User: A tryptophan on a target loop lies at the edge of this binding site, beside a helical patch rich in methionine. The target is a bifunctional adenosylcobinamide kinase/adenosylcobinamide-phosphate guanylyltransferase from Sporomusaceae, and the binder is a nanobody.

Target: MDVAEIILVTGGARSGKSAFAERRVAAMAEQVGYIATAQAWDEEMRLRIEIHQQRRPAGWQTYEAPRQAASVLTKAAFETKAILFDCLTMFVTNCMCQKDFPLDPEDGQRYIAKETEALLRAAQQAPCPVVFVTNEVGLGIVPDNAMSRAFRDYAGWVNQQVASQAQQVFLVVSGLAVDVRRLAEAE

Starting nanobody: QVQLVESGGGLVQAGGSLRLSCAASGSVSSFLQMGWYRQAPGKQREVVATSKSSGTTDYADSVKGRFTISRDNDKNTVDLQMNNLKPEDTADYYCRAIKLLSSGFLLFYWGQGTQVTVSS

Predicted starting complex, target first:
């Protein structure tokens, strides 16, 4: 009866997607594992991370995953009753910022695919629901260089892979959430 | 809109030293990562050294102990000190910068490159 549930929440920057995802996962369990992929690369990012941490419910356990996201997810899912993974965009960013990340687009895609497959396997094997937060890509101006375009392609591909395994996919626009998978089925 | 300009390349004898500098037209504090890459004739471009805004540095195995990457926030540059140079270090050297937008998007910027030739 109970199958691992995967939910994807997407939207633009400042769309309200994080708040929606937090409310959704809080409704699933009191004991939530929050997986943080962001790193404190500068003072602005450090302050944003600190403010976000102060906002979370006191009972949530934070797991940092700037690397090894799949193994962090496995650990968190074993120790908690629901997972909030924040976020897939930064997961791709962290991969691309690795010293050993390939410059060749096909090799880069294989690197991303390997990391994503491991992450999805961990989510599918989780004994609790997993909510992924991501950014909607492809709606902005196309970057003028190949590497920047590759980021957009990798992030978009990862979003599609996670969506293909998700039971629900929400698009958040201006604080309002729409279940895109439900709308697609209506037609 | 961001431009990176490399300087300091040239011809040097094996065992010698050379210092490369990368000047950014924008503020270096806005870059998530800056680094040096190189491309030898007939080979793929490869990482040499990276410097994250946090201060974390990383090096290719082939240059560890010989090359040092450093940032100069006052000059708005990222430098690569290359010591004990070898003929296999001969390549075009490129500066790369990574900017993380508030939307979560990455933008990559490359310089035009500077040639380093190490004679035997």

How should I read the results?

Model: All structures and binding effects are model predictions, so experiments might disagree. Numbering is sequential along each chain, without an antibody scheme. Each variant is built on and compared with the best design so far, the incumbent.

User: The nanobody's K52, in CDR2, only grazes the target's W41 and C97. Is K52Y likely to harm binding?

Model: Yes, it is likely harmful, so the incumbent stays. Tyrosine makes the same faint contacts. Elsewhere, the nanobody's L106 gains the target's C97, while L32 loses it and F108 stops packing against the target's S148. The ring may disturb its neighbours without adding anything itself.

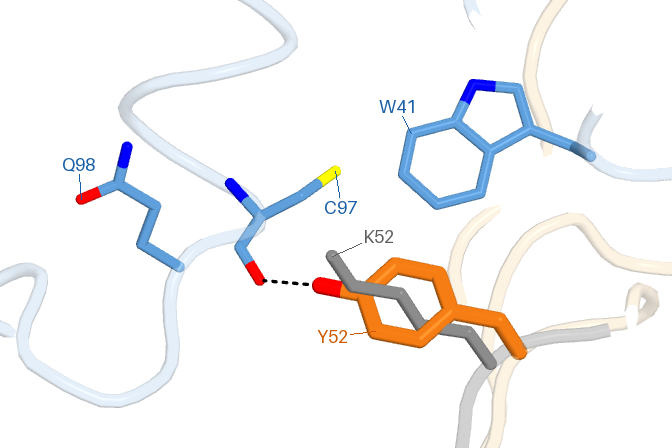
K52Y near the target's W41 and C97, with the old side chain gray, the new one orange and target residues blue. Only one of the repeated predictions is pictured each time, with dashes for its possible hydrogen bonds; the text goes by what most predictions agree on, which may be fewer bonds.

User: F108, in CDR3, rests on the target's M96, M147 and S148, and its backbone hydrogen-bonds to N145 and S148. Does F108L make the modelled binder less sticky?

Model: No, it is predicted to be about equally sticky, and F108 stays. Leucine keeps the backbone bonds and the M147 contact, suggesting the ring is dispensable.

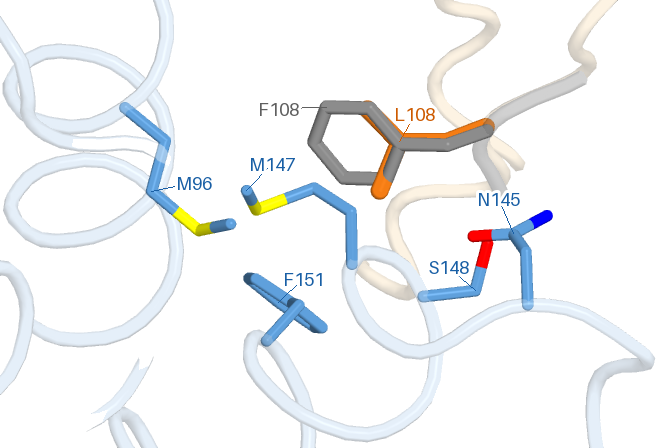
F108L with the target's M96, N145, M147 and S148.

User: D58, in CDR2, lies against the target's K99 and forms a salt bridge with it. Any predicted penalty from D58Y?

Model: Yes, a large one, so it is dropped. No reliable bound structure emerges. Losing the charge pair or accommodating a bulky ring could be responsible.

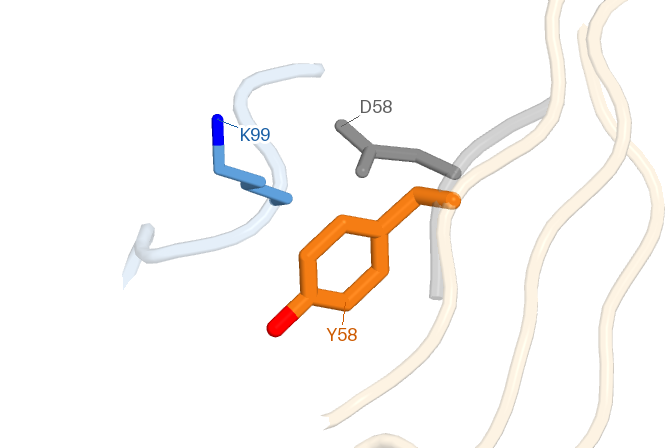
D58Y beside the target's K99.

User: Back to F108 and its methionine neighbours on the target. Does F108H hurt predicted binding?

Model: Yes, badly, and the binder can no longer be placed with confidence. Since leucine is tolerated, histidine is probably too polar for this spot. Phenylalanine remains.

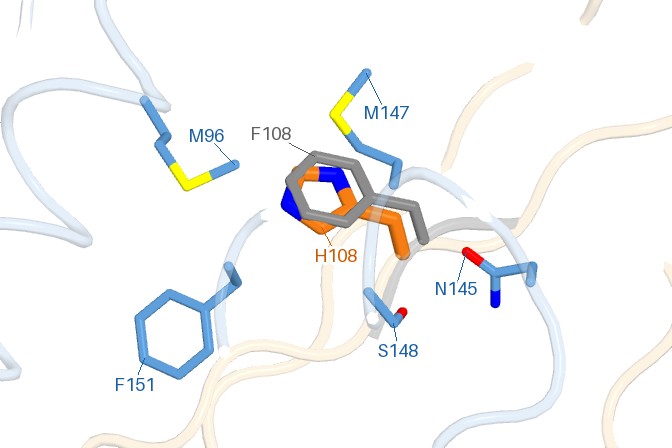
F108H with the target's M96, M147 and S148.

User: Q33, in CDR1, hydrogen-bonds to the backbone of the target's C97. L106, in CDR3, nestles against the target's T93, M96 and F151. Are Q33N and L106R together expected to increase affinity?

Model: No, a large decrease is expected, with no dependable pose, and neither is kept. Asparagine may be too short for the bond, and arginine brings charge to a greasy patch, but their effects cannot be separated.

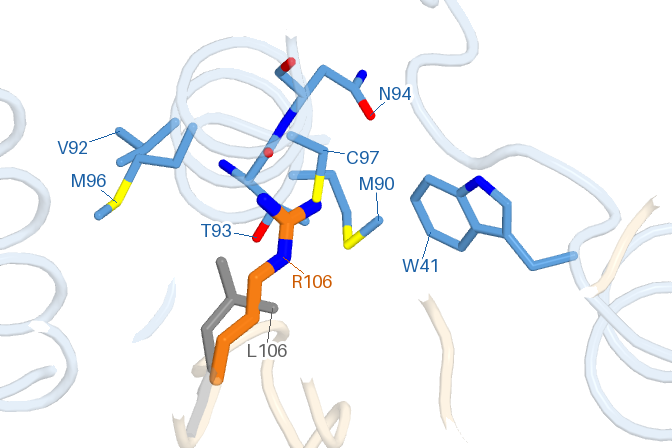
L106R, overlaid on the incumbent's pose, near the target's T93 and M96.

User: L32, in CDR1, touches the target's W41 and C97. How would binding shift with L32I?

Model: It would probably not shift, so leucine stays. Isoleucine holds W41 and lets go of C97, which suggests the latter contact matters little.

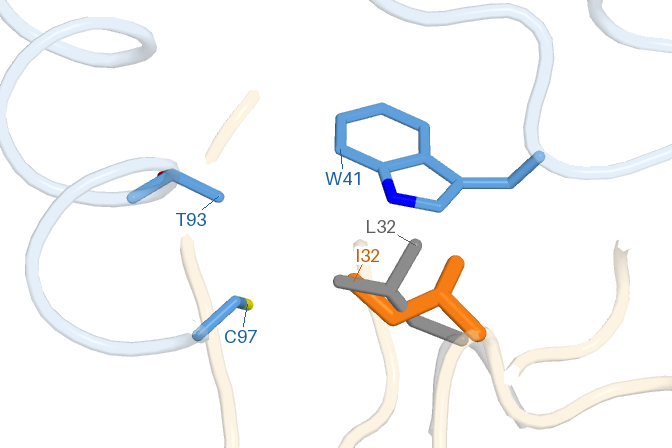
L32I with the target's W41 and C97.

User: G104, in CDR3, just brushes the target's T89, T93 and F151. Is G104K likely to be harmful?

Model: No, it is likely beneficial, and this variant becomes the incumbent. Lysine packs against the target's A13 and N135. That added surface may outweigh the loss of the nanobody's S103 backbone bond to N135 and of F105's contact with the target's F151. The nanobody's K64 also no longer sits near the like-charged target K99.

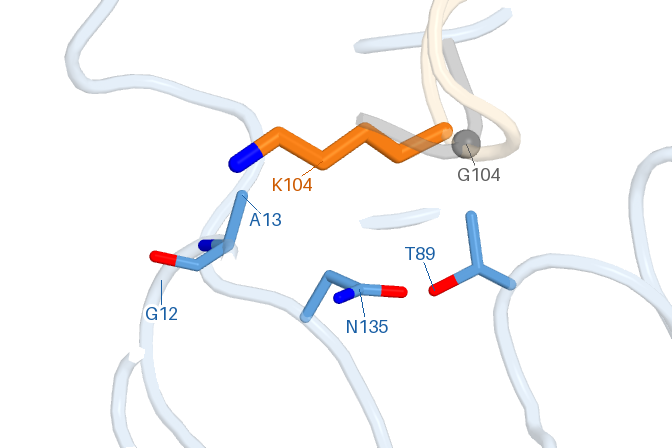
G104K with the target's A13, T89 and N135.

User: With K104 now against the target's A13 and N135, does K104Y make the modelled binder less sticky?

Model: No, predicted stickiness is about the same, and lysine stays. Tyrosine reaches the same residues, so filling the space seems to matter more than positive charge.

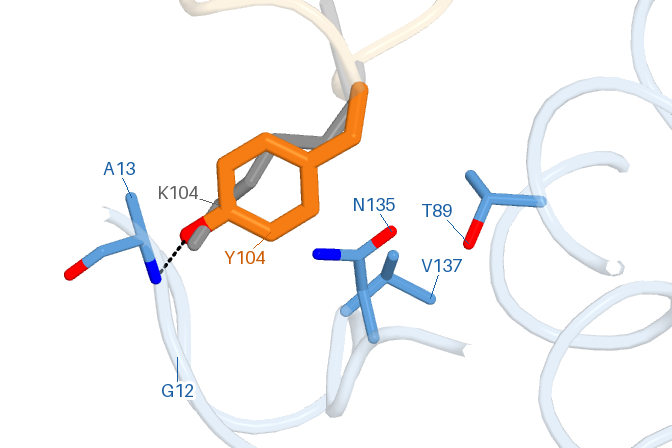
K104Y with the target's A13 and N135.

User: L100, in CDR3, contacts the target's W41 and M90, while F108 now packs against M96 and M147. Any predicted penalty from L100F with F108V?

Model: Yes, a penalty, and both are dropped. Phenylalanine keeps M90 but trades W41 for T93. Valine retains M147 and the backbone bonds but loses M96. The nanobody's L32 and I98 also lose the target's C97. Either change could spoil the fit.

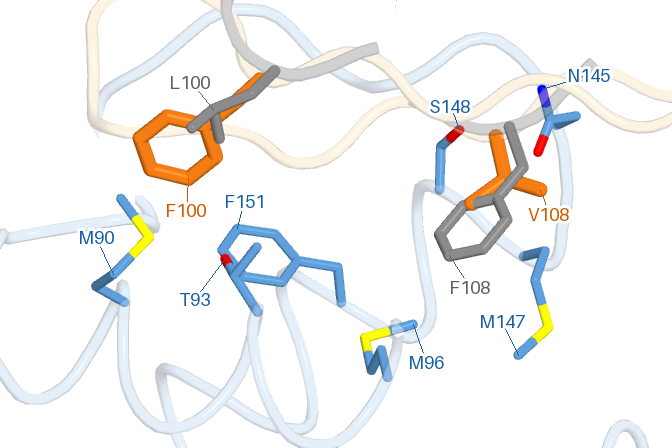
L100F and F108V with the target's M90, T93, M96 and M147.

User: Does L32P, replacing the leucine against the target's W41 and C97, hurt predicted binding?

Model: No, it is essentially unchanged, and the incumbent stands. Proline keeps only W41. Other contacts reshuffle: the nanobody's Q33 loses its bond to the target's C97, for example, while K52 gains one to the target's Q39. Gains and losses may cancel.

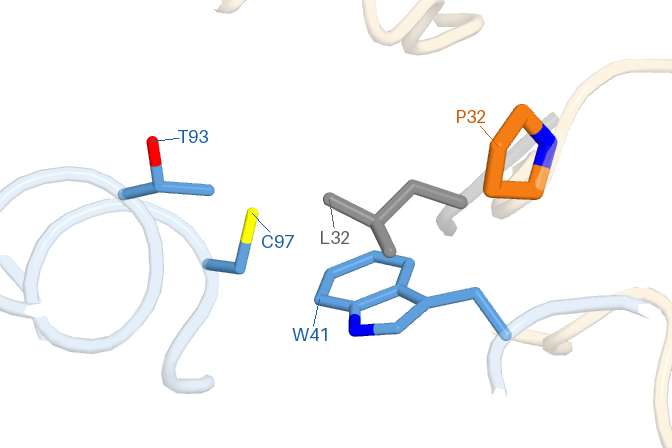
L32P with the target's W41 and C97.

User: Is L100R, at the leucine touching the target's W41 and M90, expected to increase affinity?

Model: No, a steep decrease is expected, so L100 stays. The complex has no trustworthy arrangement, plausibly because a long, charged side chain suits these nonpolar neighbours poorly.

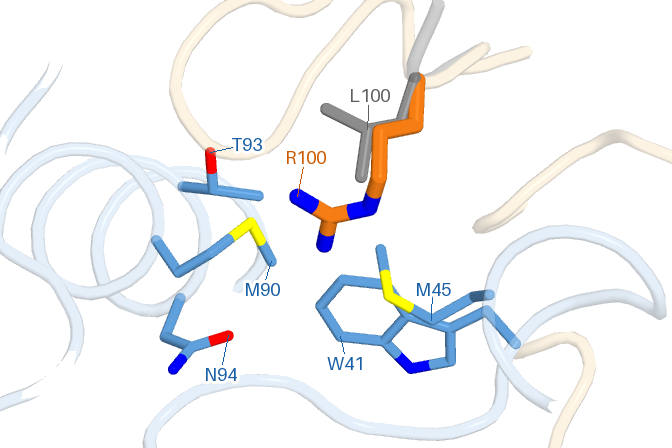
L100R, overlaid on the incumbent's pose, near the target's W41 and M90.

User: How would binding shift if L32, still on the target's W41 and C97, took on the change L32W?

Model: It would likely weaken, so it is not adopted. Tryptophan keeps W41 and swaps C97 for M90 and T93. Since leucine, isoleucine and proline fare alike, the large ring may crowd the site.

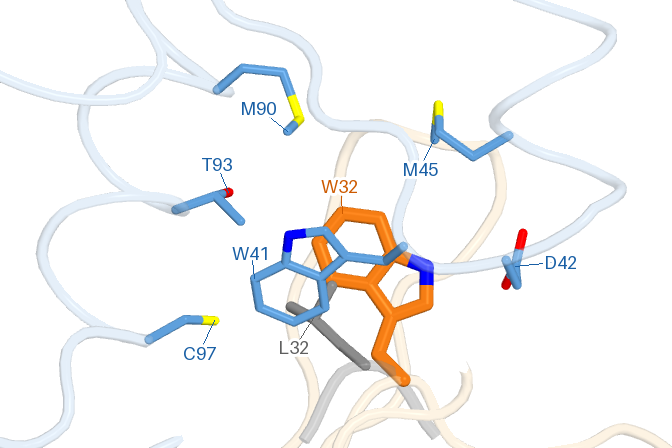
L32W with the target's W41, M90, T93 and C97.

User: In CDR3, S102 has no consistent target contact, and L107 leans on the target's P143. Is S102P with L107Y likely to be harmful?

Model: No, the pair is likely beneficial and gives the new incumbent. Proline grazes the target's A13, which K104 releases, and tyrosine covers P143 and S148. The nanobody's F105 gains the target's P143, S148 and F151. Proline may stiffen the loop while tyrosine broadens its contact, but neither can be credited alone.

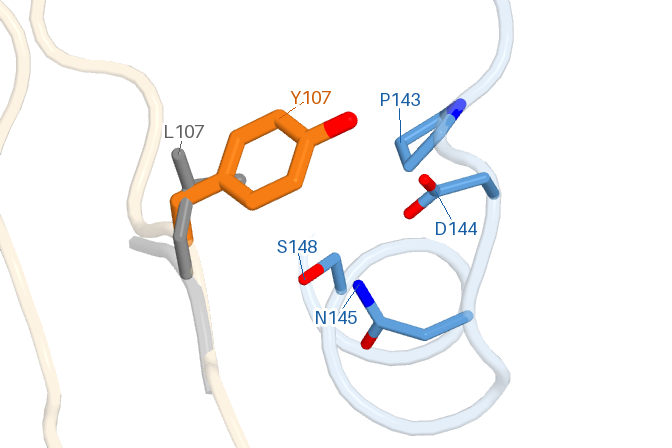
L107Y with the target's P143, D144 and S148.

User: F105 now touches the target's V137, P143, S148, F151 and R152, and Q33 bonds to the C97 backbone. With Q33L and F105D, is the modelled binder less sticky?

Model: Yes, it is predicted to be far less sticky, and both are discarded. Leucine touches C97 without the hydrogen bond. Aspartate forms a salt bridge with R152 but gives up the ring's broad packing. That looks like a poor trade, though Q33L may share the blame.

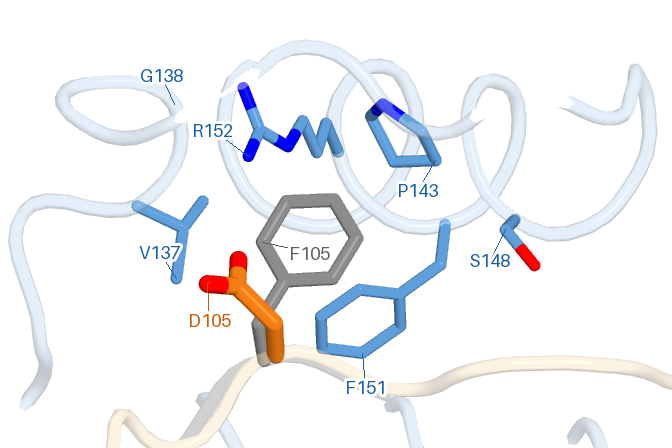
F105D with the target's V137, P143, F151 and R152.

User: I98, in CDR3, has only slight contact with the target's C97. Any predicted penalty from I98R?

Model: Yes, a large one, leaving no credible pose, so isoleucine stays. So slight a contact does not explain it. Arginine might crowd the interface or unsettle the base of CDR3.

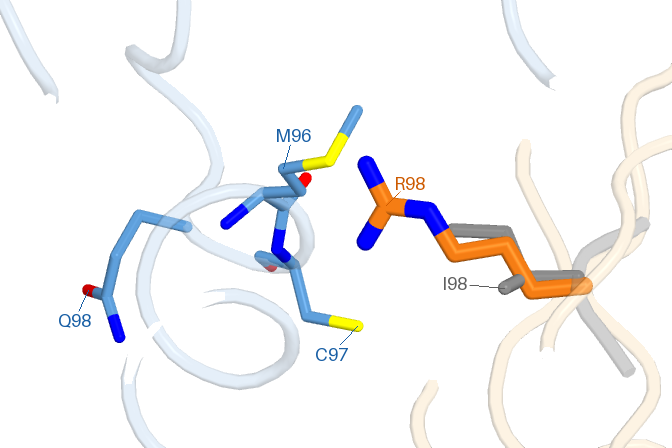
I98R, overlaid on the incumbent's pose, near the target's M96 and C97.

User: T50, in CDR2, hardly reaches the target's K99. Does T50I hurt predicted binding?

Model: No, it helps, and the change is kept. Isoleucine packs against K99, probably along the lysine's hydrocarbon stem, although the nanobody's S53 stops packing against the target's W41.

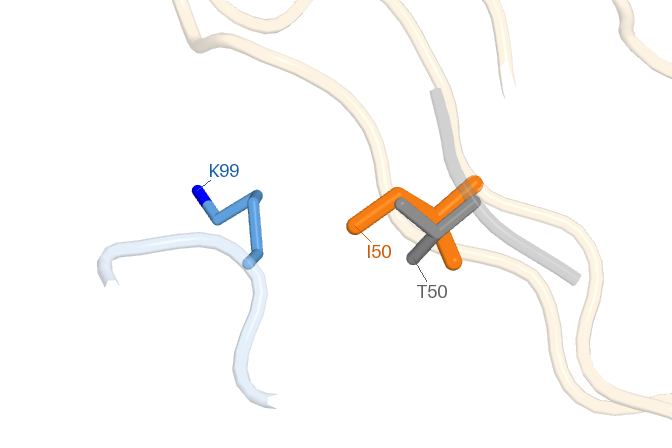
T50I beside the target's K99.

User: Which design comes out best overall?

Model: The one carrying T50I, S102P, G104K and L107Y. It is predicted to bind far better than the start, with a confidently modelled interface.

Final nanobody: QVQLVESGGGLVQAGGSLRLSCAASGSVSSFLQMGWYRQAPGKQREVVAISKSSGTTDYADSVKGRFTISRDNDKNTVDLQMNNLKPEDTADYYCRAIKLLPSKFLYFYWGQGTQVTVSS

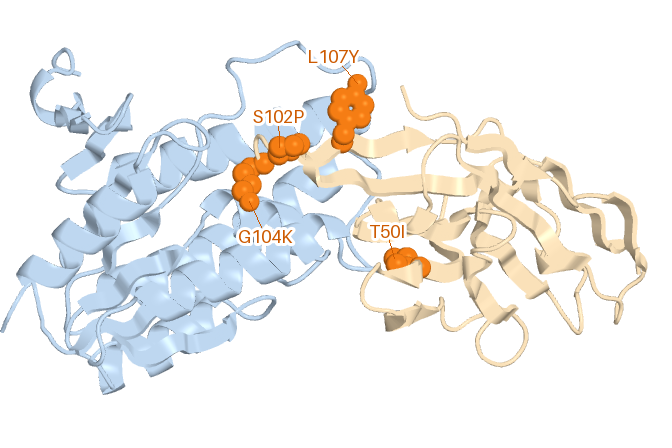
The final complex, with the target pale blue, the binder pale orange and the changed side chains as orange spheres.

User: What does this target want from a binder?

Model: The predictions favor a largely hydrophobic CDR3. L100 covers the target's M90, L106 meets T93, M96 and F151, and F105 spreads from V137 to R152. Nanobody position 108 takes phenylalanine or leucine beside the target's M147, with backbone bonds to N145 and S148. Position 104 prefers lysine or tyrosine to glycine, against the target's N135. Y107, favored together with P102, covers the target's P143 and hydrogen-bonds to D144 in the final model.

Outside CDR3, the predictions favor a modest nonpolar residue at position 32 against the target's W41. Q33 bonds to the target's C97 backbone, though its own contribution is never isolated. V47, I50, D58 and Y59 surround the target's K99, although D58 shows packing without its salt bridge in the final model. The framework's Y37, R45 and W110 enclose the target's L103.

The predictions disfavor arginine at nanobody positions 98 and 100, histidine at 108, and large rings at 32, 52 and 58. Charge at 105 or 106 is also suspect, though it appears only alongside another change.